The target is a bacterial KaiB domain-containing protein.

Target sequence: MENVESYEPVQALASNDHWEFKLYVAGHTDRSIKAFENLKKVCEEYLREQYNIEVIDLLENPQIAKQDQIIALPTLVRKLPTPFKKIIGDLSNKEKILVGLEIHKVYTNQGGDQL

Starting nanobody, numbered sequentially along its chain: QVQLQESGGGLVQAGGSLRLSCTTSGFTILFAIMSWFRQAPGEEREFVGAIDLLSGSIDYADSVKGRFTISRDNAKNTFYLQMNSLKTEDTAVYYCARSRGYGVNYPADVWGQGTQVTVSS

In silico complex, binder last:
């Protein structure tokens, strides 16, 4: 098995400013709902029109927990930009999220300063 | 496996009403956008409306706004499309779809098999 993920040619769908998140949950607990809402607020405020969030429900696919090395729930993984970043919990501390995901305020509604 | 099943289609006179149902199985409805699409023969599949299950926000295509209403029954894992003031142009196969992605144009990952709606003049 070649290291396909690290060498695979990045094709046209990915822009330099696109953010990809996976949020791992097991059903709809209060903590999982809070984590999603907090993540979406941050994405809408700082990454408007530049993000996707995929929700992975481990009740639907339990084997994914081991495959993706998820040991606690809820867990957020930032897939793009690389490298991957992982945050466990309900994501209630906005500043910790911004720092941990390396999101900068220049990506707000006026974030077009890079564009 | 996750499955969606539409029902409630049929033949109806113009000006009439129908209610379509989309029953979900194989997953807990949690973080999803549920959508209705339709496809007339020889046409591309057309967005009809969607509900974000977490926020409750609903959006409709302009062509059906004011005539169609999306609702849900969480206890039955069922979503509805109430279609009023039907026109012959509403004749199509109607599909229910699920997306668990949020953000820029995230595609549906599960589709139902469709239910035929025929509006006669």
């Amino acid at each position: 098995m070649e290291n396909v993920e690290s060498y695979e040619p990045v094709q046209a769908l990915a822009s330099n400013d696109h953010w990809e998140f996976k949020l791992y949950v097991a059903g709809h607990t209060d903590r999982s709902i809070k984590a999603f809402e907090n993540l979406k607020k941050v994405c809408e405020e700082y990454l408007r029109e530049q993000y996707n969030i995929e929700v992975i429900d481990l009740l639907e696919n339990p084997q994914i927990a081991k495959q993706d090395q998820i040991i606690a729930l809820p867990t957020l993984v930032r897939k793009l930009p690389t490298p991957f970043k992982k945050i466990i919990g309900d994501l209630s501390n906005k500043e910790k999220i911004l720092v941990g995901l390396e999101i900068h305020k220049v990506y707000t509604n006026q974030g077009g300063d890079q564009l | 496996q996750v499955q969606l099943q539409e029902s409630g289609g049929g033949l109806v006179q113009a000006g009439g009403s129908l209610r379509l149902s989309c029953t979900t199985s194989g997953f807990t409805i949690l973080f999803a956008i549920m959508s209705w699409f339709r496809q007339a023969p020889g046409e591309e599949r057309e967005f009809v409306g969607a509900i974000d299950l977490l926020s409750g926000s609903i959006d409709y295509a302009d062509s059906v706004k004011g005539r169609f209403t999306i609702s849900r029954d969480n206890a039955k894992n069922t979503f509805y499309l109430q279609m009023n003031s039907l026109k012959t142009e509403d004749t199509a196969v109607y599909y229910c779809a699920r997306s668990r992605g949020y953000g820029v144009n995230y595609p549906a990952d599960v589709w139902g098999q469709g239910t035929q709606v025929t509006v006669s003049s």

Every structure and binding outcome here is computed, and none is measured.

Once Leu30Ile/Tyr102Asn is introduced, the predicted interaction with the target weakens sharply. In the starting binder, Leu30 of CDR1 rests on target His28, while Tyr102 of CDR3 lies against target Phe36 and pairs its backbone with target Ile53. The candidate cannot be placed reliably. Losing the aromatic ring is a plausible cause, but the two mutations are not separated.

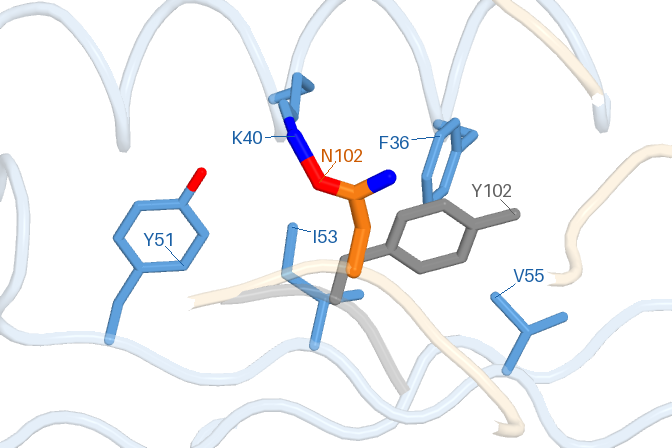
Tyr102Asn, with the old side chain in gray, the new one in orange, and target residues including Phe36, Ile53 and Val55 in blue. In every panel, a dashed line is a polar contact in that particular model; the discussion ignores those that don't recur across predictions.

The next change is Tyr102Leu alone, and the binder's predicted hold is looser than that of the working design, still the starting sequence. No dependable binding geometry emerges. Leucine is hydrophobic too, so the result suggests that tyrosine's reach or flat ring matters beside target Phe36.

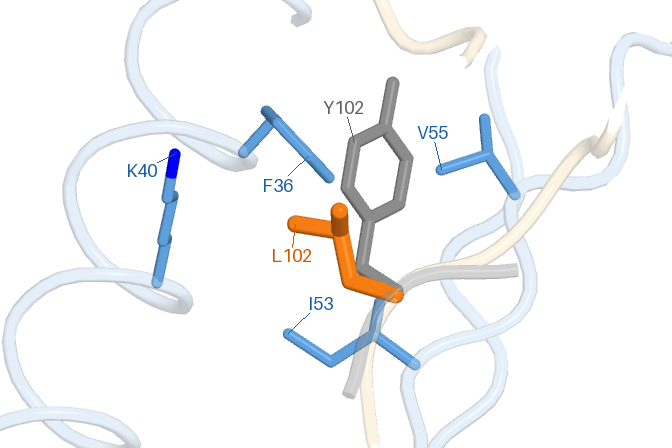
Tyr102Leu beside target Phe36, Lys40, Ile53 and Val55.

The Gly26Tyr/Arg100Asp mutant should bind far less avidly than the working design. Binder Gly26 in CDR1 only grazes target Glu60, whereas Arg100 in CDR3 forms a salt bridge with it and a backbone hydrogen bond with target Val55. The candidate's placement is uncertain. Aspartate may be repelled by this acidic patch, though the bulky tyrosine could also contribute.

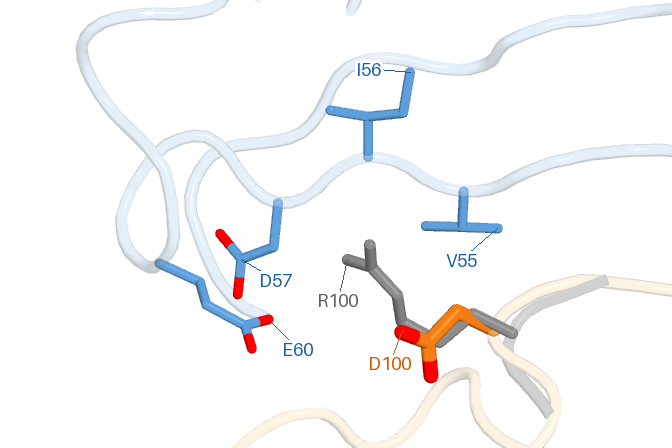
Arg100Asp near target Val55, Asp57 and Glu60.

With Gly101Arg/Tyr102Leu, modelled binding suffers greatly. Binder Gly101 sits lightly against target Ile53 and Glu54, and the mutated binder finds no convincing position. The loss exceeds that of Tyr102Leu alone, suggesting that a long, charged arginine adds a penalty beside this target strand.

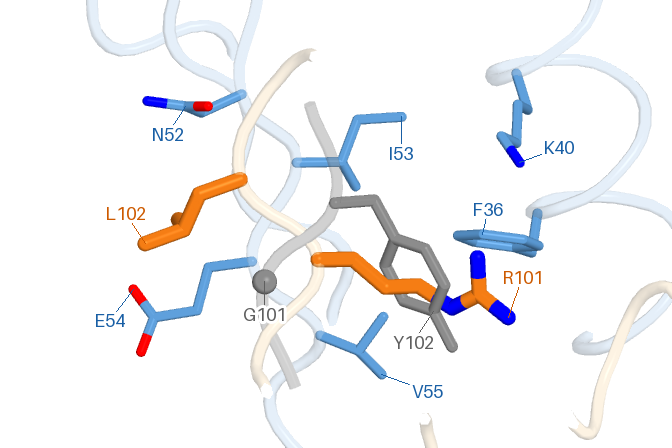
Gly101Arg/Tyr102Leu laid onto the earlier design's pose, with target Phe36, Lys40 and Asn52 through Val55.

In the Phe31Arg variant, the computed bond with the target is much weaker than in the working design. Binder Phe31 in CDR1 nestles among target Val25, Ser32, Ile33, Phe36 and Val55, where a helix meets the strands. Arginine yields no trustworthy complex, probably because burying a charge in this largely nonpolar site is costly.

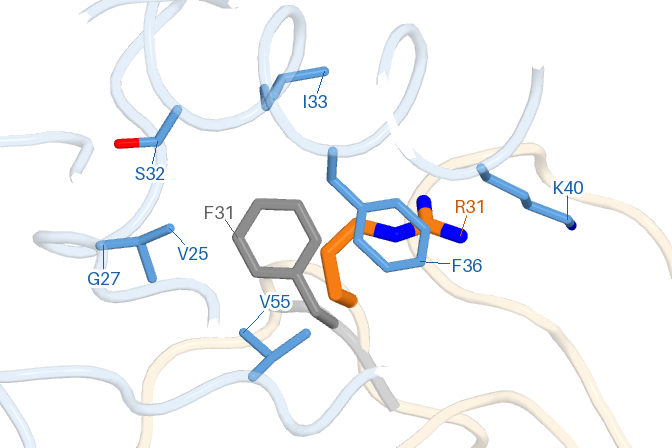
Phe31Arg among target Val25, Ser32, Ile33, Phe36 and Val55.

Once Phe27Met is introduced, the predicted interaction persists essentially unaltered. Binder Phe27 in CDR1 leans on target Glu60, and methionine only brushes it, so that contact appears to contribute little. The working design keeps phenylalanine.

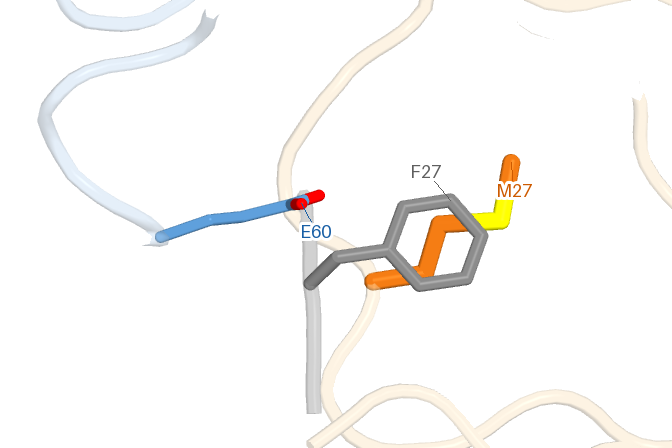
Phe27Met next to target Glu60.

Change: Ile29Asn. Expected effect on the binder's hold: much tighter. Isoleucine at this CDR1 position has no lasting target contact. Asparagine settles against target Gly27 and His28 and hydrogen-bonds to target Asp57, which binder Arg100 now also lies against. A small amide that donates hydrogen bonds seems well matched to this polar spot. This candidate becomes the working design.

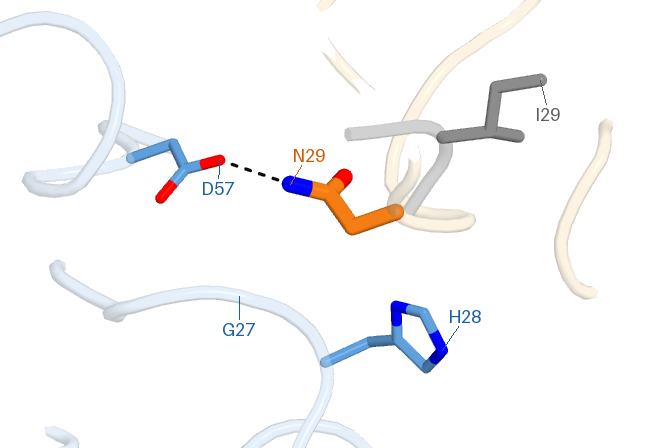
Ile29Asn with target Gly27, His28 and Asp57.

The Arg100Lys/Tyr106Asp mutant should bind less avidly than the new working design. Lysine keeps the backbone bond to target Val55 but trades arginine's salt bridges with target Asp57 and Glu60 for one with Glu54. Further along CDR3, Tyr106 contacts target Asn52 and hydrogen-bonds to target Glu54, while aspartate merely skims Asn52. Binder Asn105 gains a backbone hydrogen bond to target Asn52, apparently too little to compensate. Either mutation could account for the decline.

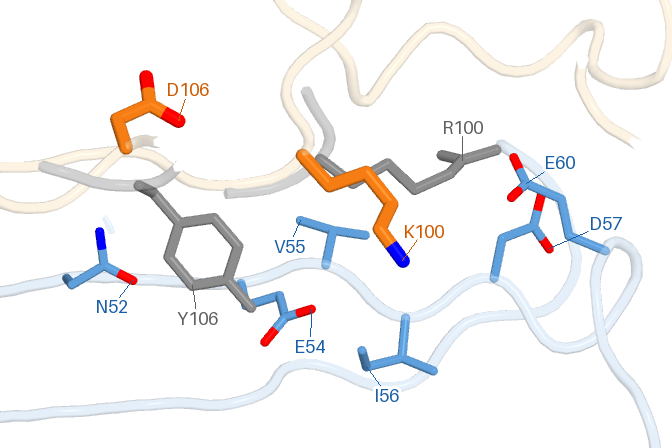
Arg100Lys/Tyr106Asp along target Asn52, Glu54, Val55, Asp57 and Glu60.

With Gly101Leu/Tyr102Lys, predicted binding suffers heavily, and no reliable pose remains. Lysine puts a charge where binder Tyr102 covers target Phe36 and Val55, and leucine may crowd the neighbouring target strand. Their separate costs are unknown.

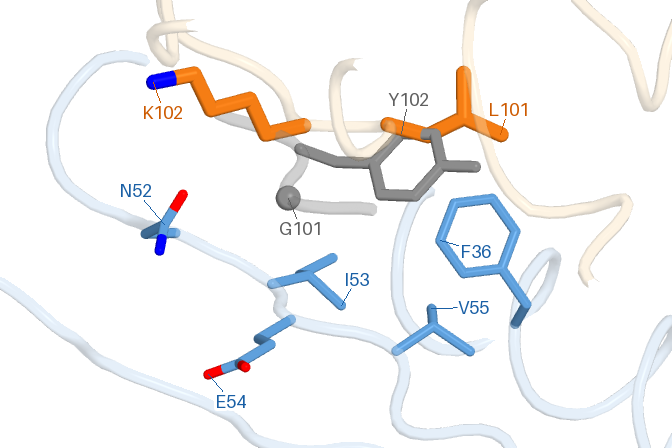
Gly101Leu/Tyr102Lys facing target Phe36 and Asn52 through Val55.

In the Phe27Ile/Arg100Trp variant, the modelled bond is far weaker than in the working design, and the binder's position is unresolved. Binder Phe27 has only a glancing contact with target Glu60 to lose, whereas Arg100 bridges to target Asp57 and Glu60. Bulky, uncharged tryptophan is therefore the likelier cause, although it is not tested alone.

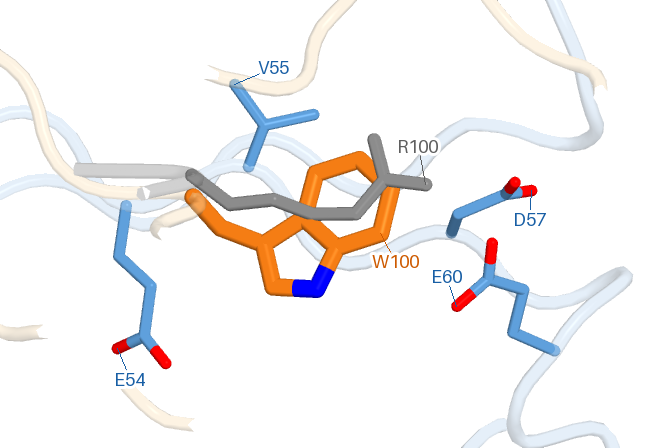
Arg100Trp near target Glu54, Val55, Asp57 and Glu60.

Once Asp52Glu is introduced in CDR2, the computed interaction weakens. The longer side chain turns a marginal contact with target Lys40 into a salt bridge. Elsewhere, binder Arg100 exchanges target Asp57 for Glu54, and binder Asn29 shifts its packing from target His28 to Asp57. These mixed gains and losses do not clearly explain the result.

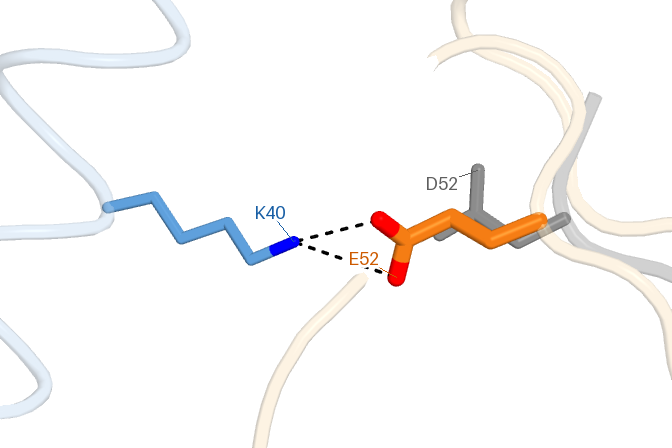
Asp52Glu opposite target Lys40.

The change Thr28Glu/Leu54Pro leaves the predicted hold much looser. Binder Thr28 scarcely meets target His28, but Leu54 in CDR2 covers Ile33 and Phe36 on the target helix. The candidate has no well-defined pose. Proline could remove that hydrophobic cover and distort the loop, though a cost from the glutamate cannot be excluded.

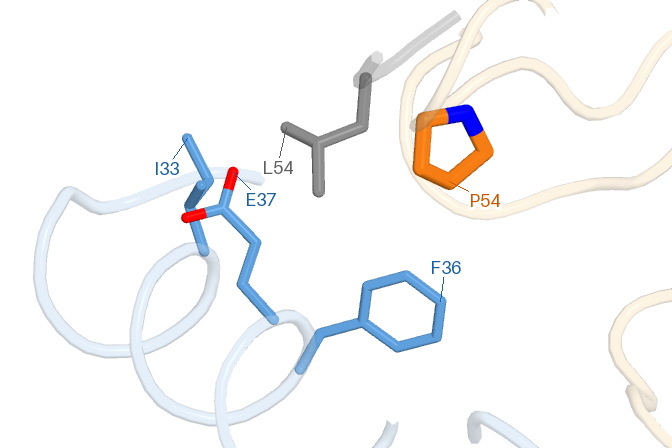
Leu54Pro beside target Ile33, Phe36 and Glu37.

The Phe31Gly mutant should bind much less avidly than the working design. The ring's broad packing shrinks to faint contact with target Phe36 and Val55. Binder Asn29 loses its hydrogen bond to target Asp57, and binder Arg100 its backbone bond to target Val55. New hydrogen bonds from binder Thr28 to target Asp57 and Glu60 do not make up the difference. Together with Phe31Arg, this points to the ring as an anchor for the surrounding interface.

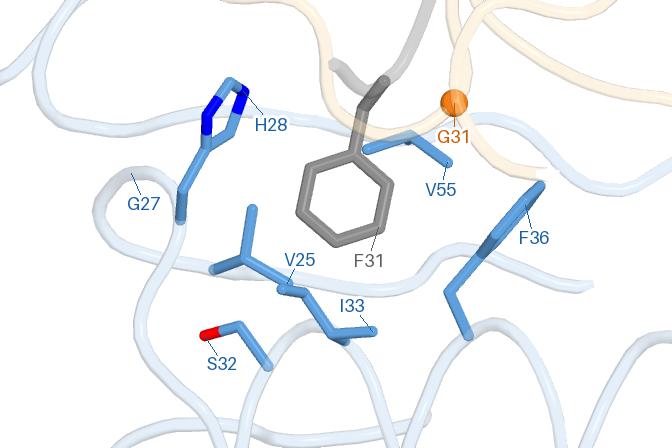
Phe31Gly among target Val25, His28, Ile33, Phe36 and Val55.

With Asp52Glu/Gly101Thr, predicted binding improves. Binder Glu52 again bridges to target Lys40, with similar shifts at binder Asn29 and Arg100. Threonine now presses against target Asn52, whereas glycine only grazes target Ile53 and Glu54. Since Asp52Glu alone is unfavorable, the gain appears to come from threonine, at least in this pairing. Its compact, beta-branched side chain may suit an extended backbone beside the target strand. Both mutations enter the working design.

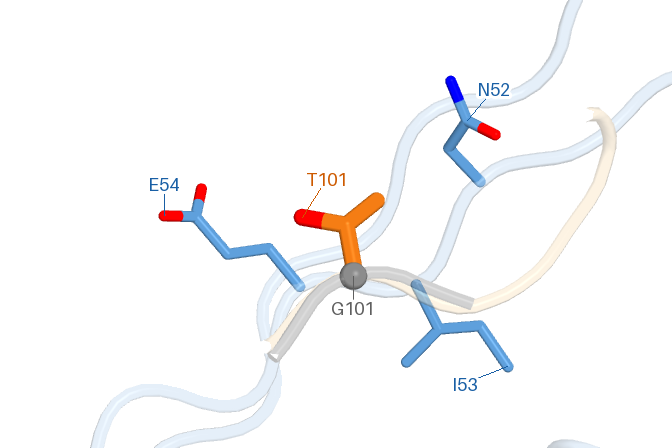
Gly101Thr against target Asn52, Ile53 and Glu54.

In the Asn105Glu/Tyr106Arg variant, the bond with the target is expected to be stronger than in the working design. Binder position 105 goes from light contact with target Asn52 to a backbone hydrogen bond. At binder position 106, neither the working design's tyrosine nor the new arginine touches the target steadily. The hydrogen bond may help, but it does not require glutamate's side chain, and neither mutation can be credited alone. Both are carried forward.

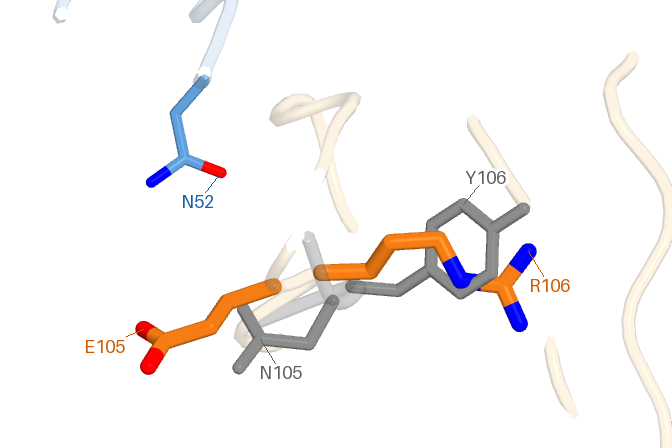
Asn105Glu/Tyr106Arg near target Asn52.

Once Arg100Tyr/Tyr102Met is introduced, the modelled interaction weakens. The backbone bonds to target Val55 and Ile53 both survive. Methionine keeps contact with target Phe36, gives up packing against Val55, and adds contacts with target Lys40, Ile53 and Asn52. The contacts alone do not explain the loss. Removing the positive charge at binder position 100 or the ring at 102 may be responsible.

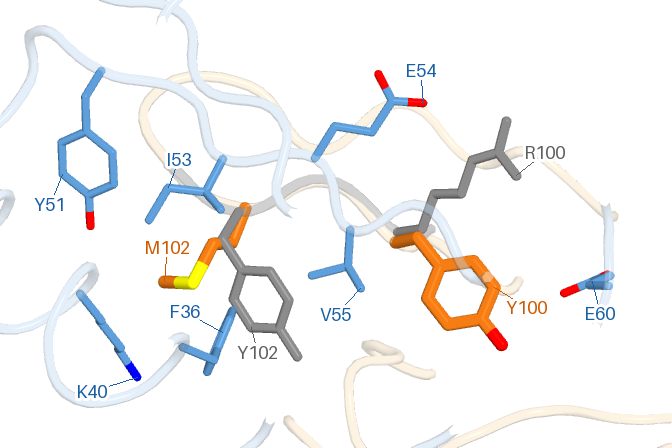
Arg100Tyr/Tyr102Met with target Phe36, Lys40, Ile53, Val55 and Glu60.

The highest-ranked design in the series carries Ile29Asn/Asp52Glu/Gly101Thr/Asn105Glu/Tyr106Arg. Its interface is modelled with confidence, and it is predicted to bind far better than the starting nanobody.

Final sequence: QVQLQESGGGLVQAGGSLRLSCTTSGFTNLFAIMSWFRQAPGEEREFVGAIELLSGSIDYADSVKGRFTISRDNAKNTFYLQMNSLKTEDTAVYYCARSRTYGVERPADVWGQGTQVTVSS

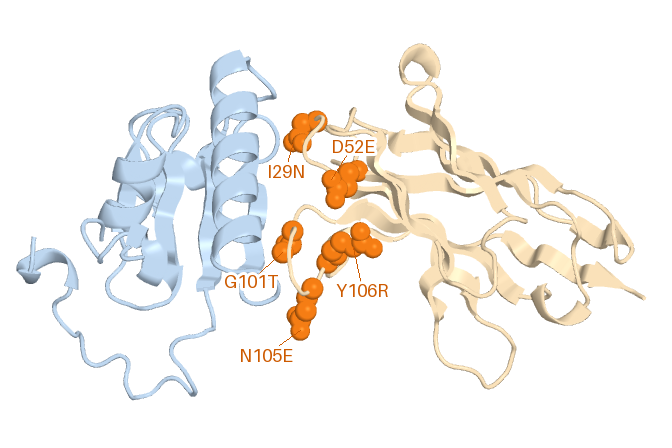
The whole final complex, with the target in pale blue, the binder in pale orange, and side chains that differ from the start as orange spheres.

The predictions favor a binder that covers the hydrophobic patch around target Ile33, Phe36 and Val55, using aromatic rings at binder positions 31 and 102 and leucine at 54. They also favor a CDR3 that runs along the target strand, with binder Arg100, Tyr102 and Val104 pairing their backbones with target Val55, Ile53 and Tyr51, respectively. A compact threonine at binder position 101 adds packing against target Asn52, and binder Glu105 and Arg106 are favored as a pair.

At the polar rim, the clearest preference is for asparagine at binder position 29, hydrogen-bonded to target Asp57. The best design also pairs binder Arg98 with target Glu60 and binder Glu52 with target Lys40, although Asp52Glu alone shows that an added salt bridge need not improve predicted binding. Binder position 27 tolerates methionine. The predictions disfavor charging or removing the side chain at binder position 31 and giving up the ring at 102. On the less direct evidence of paired mutations, they also disfavor replacing binder Arg100, placing long side chains at 101 and putting proline at 54.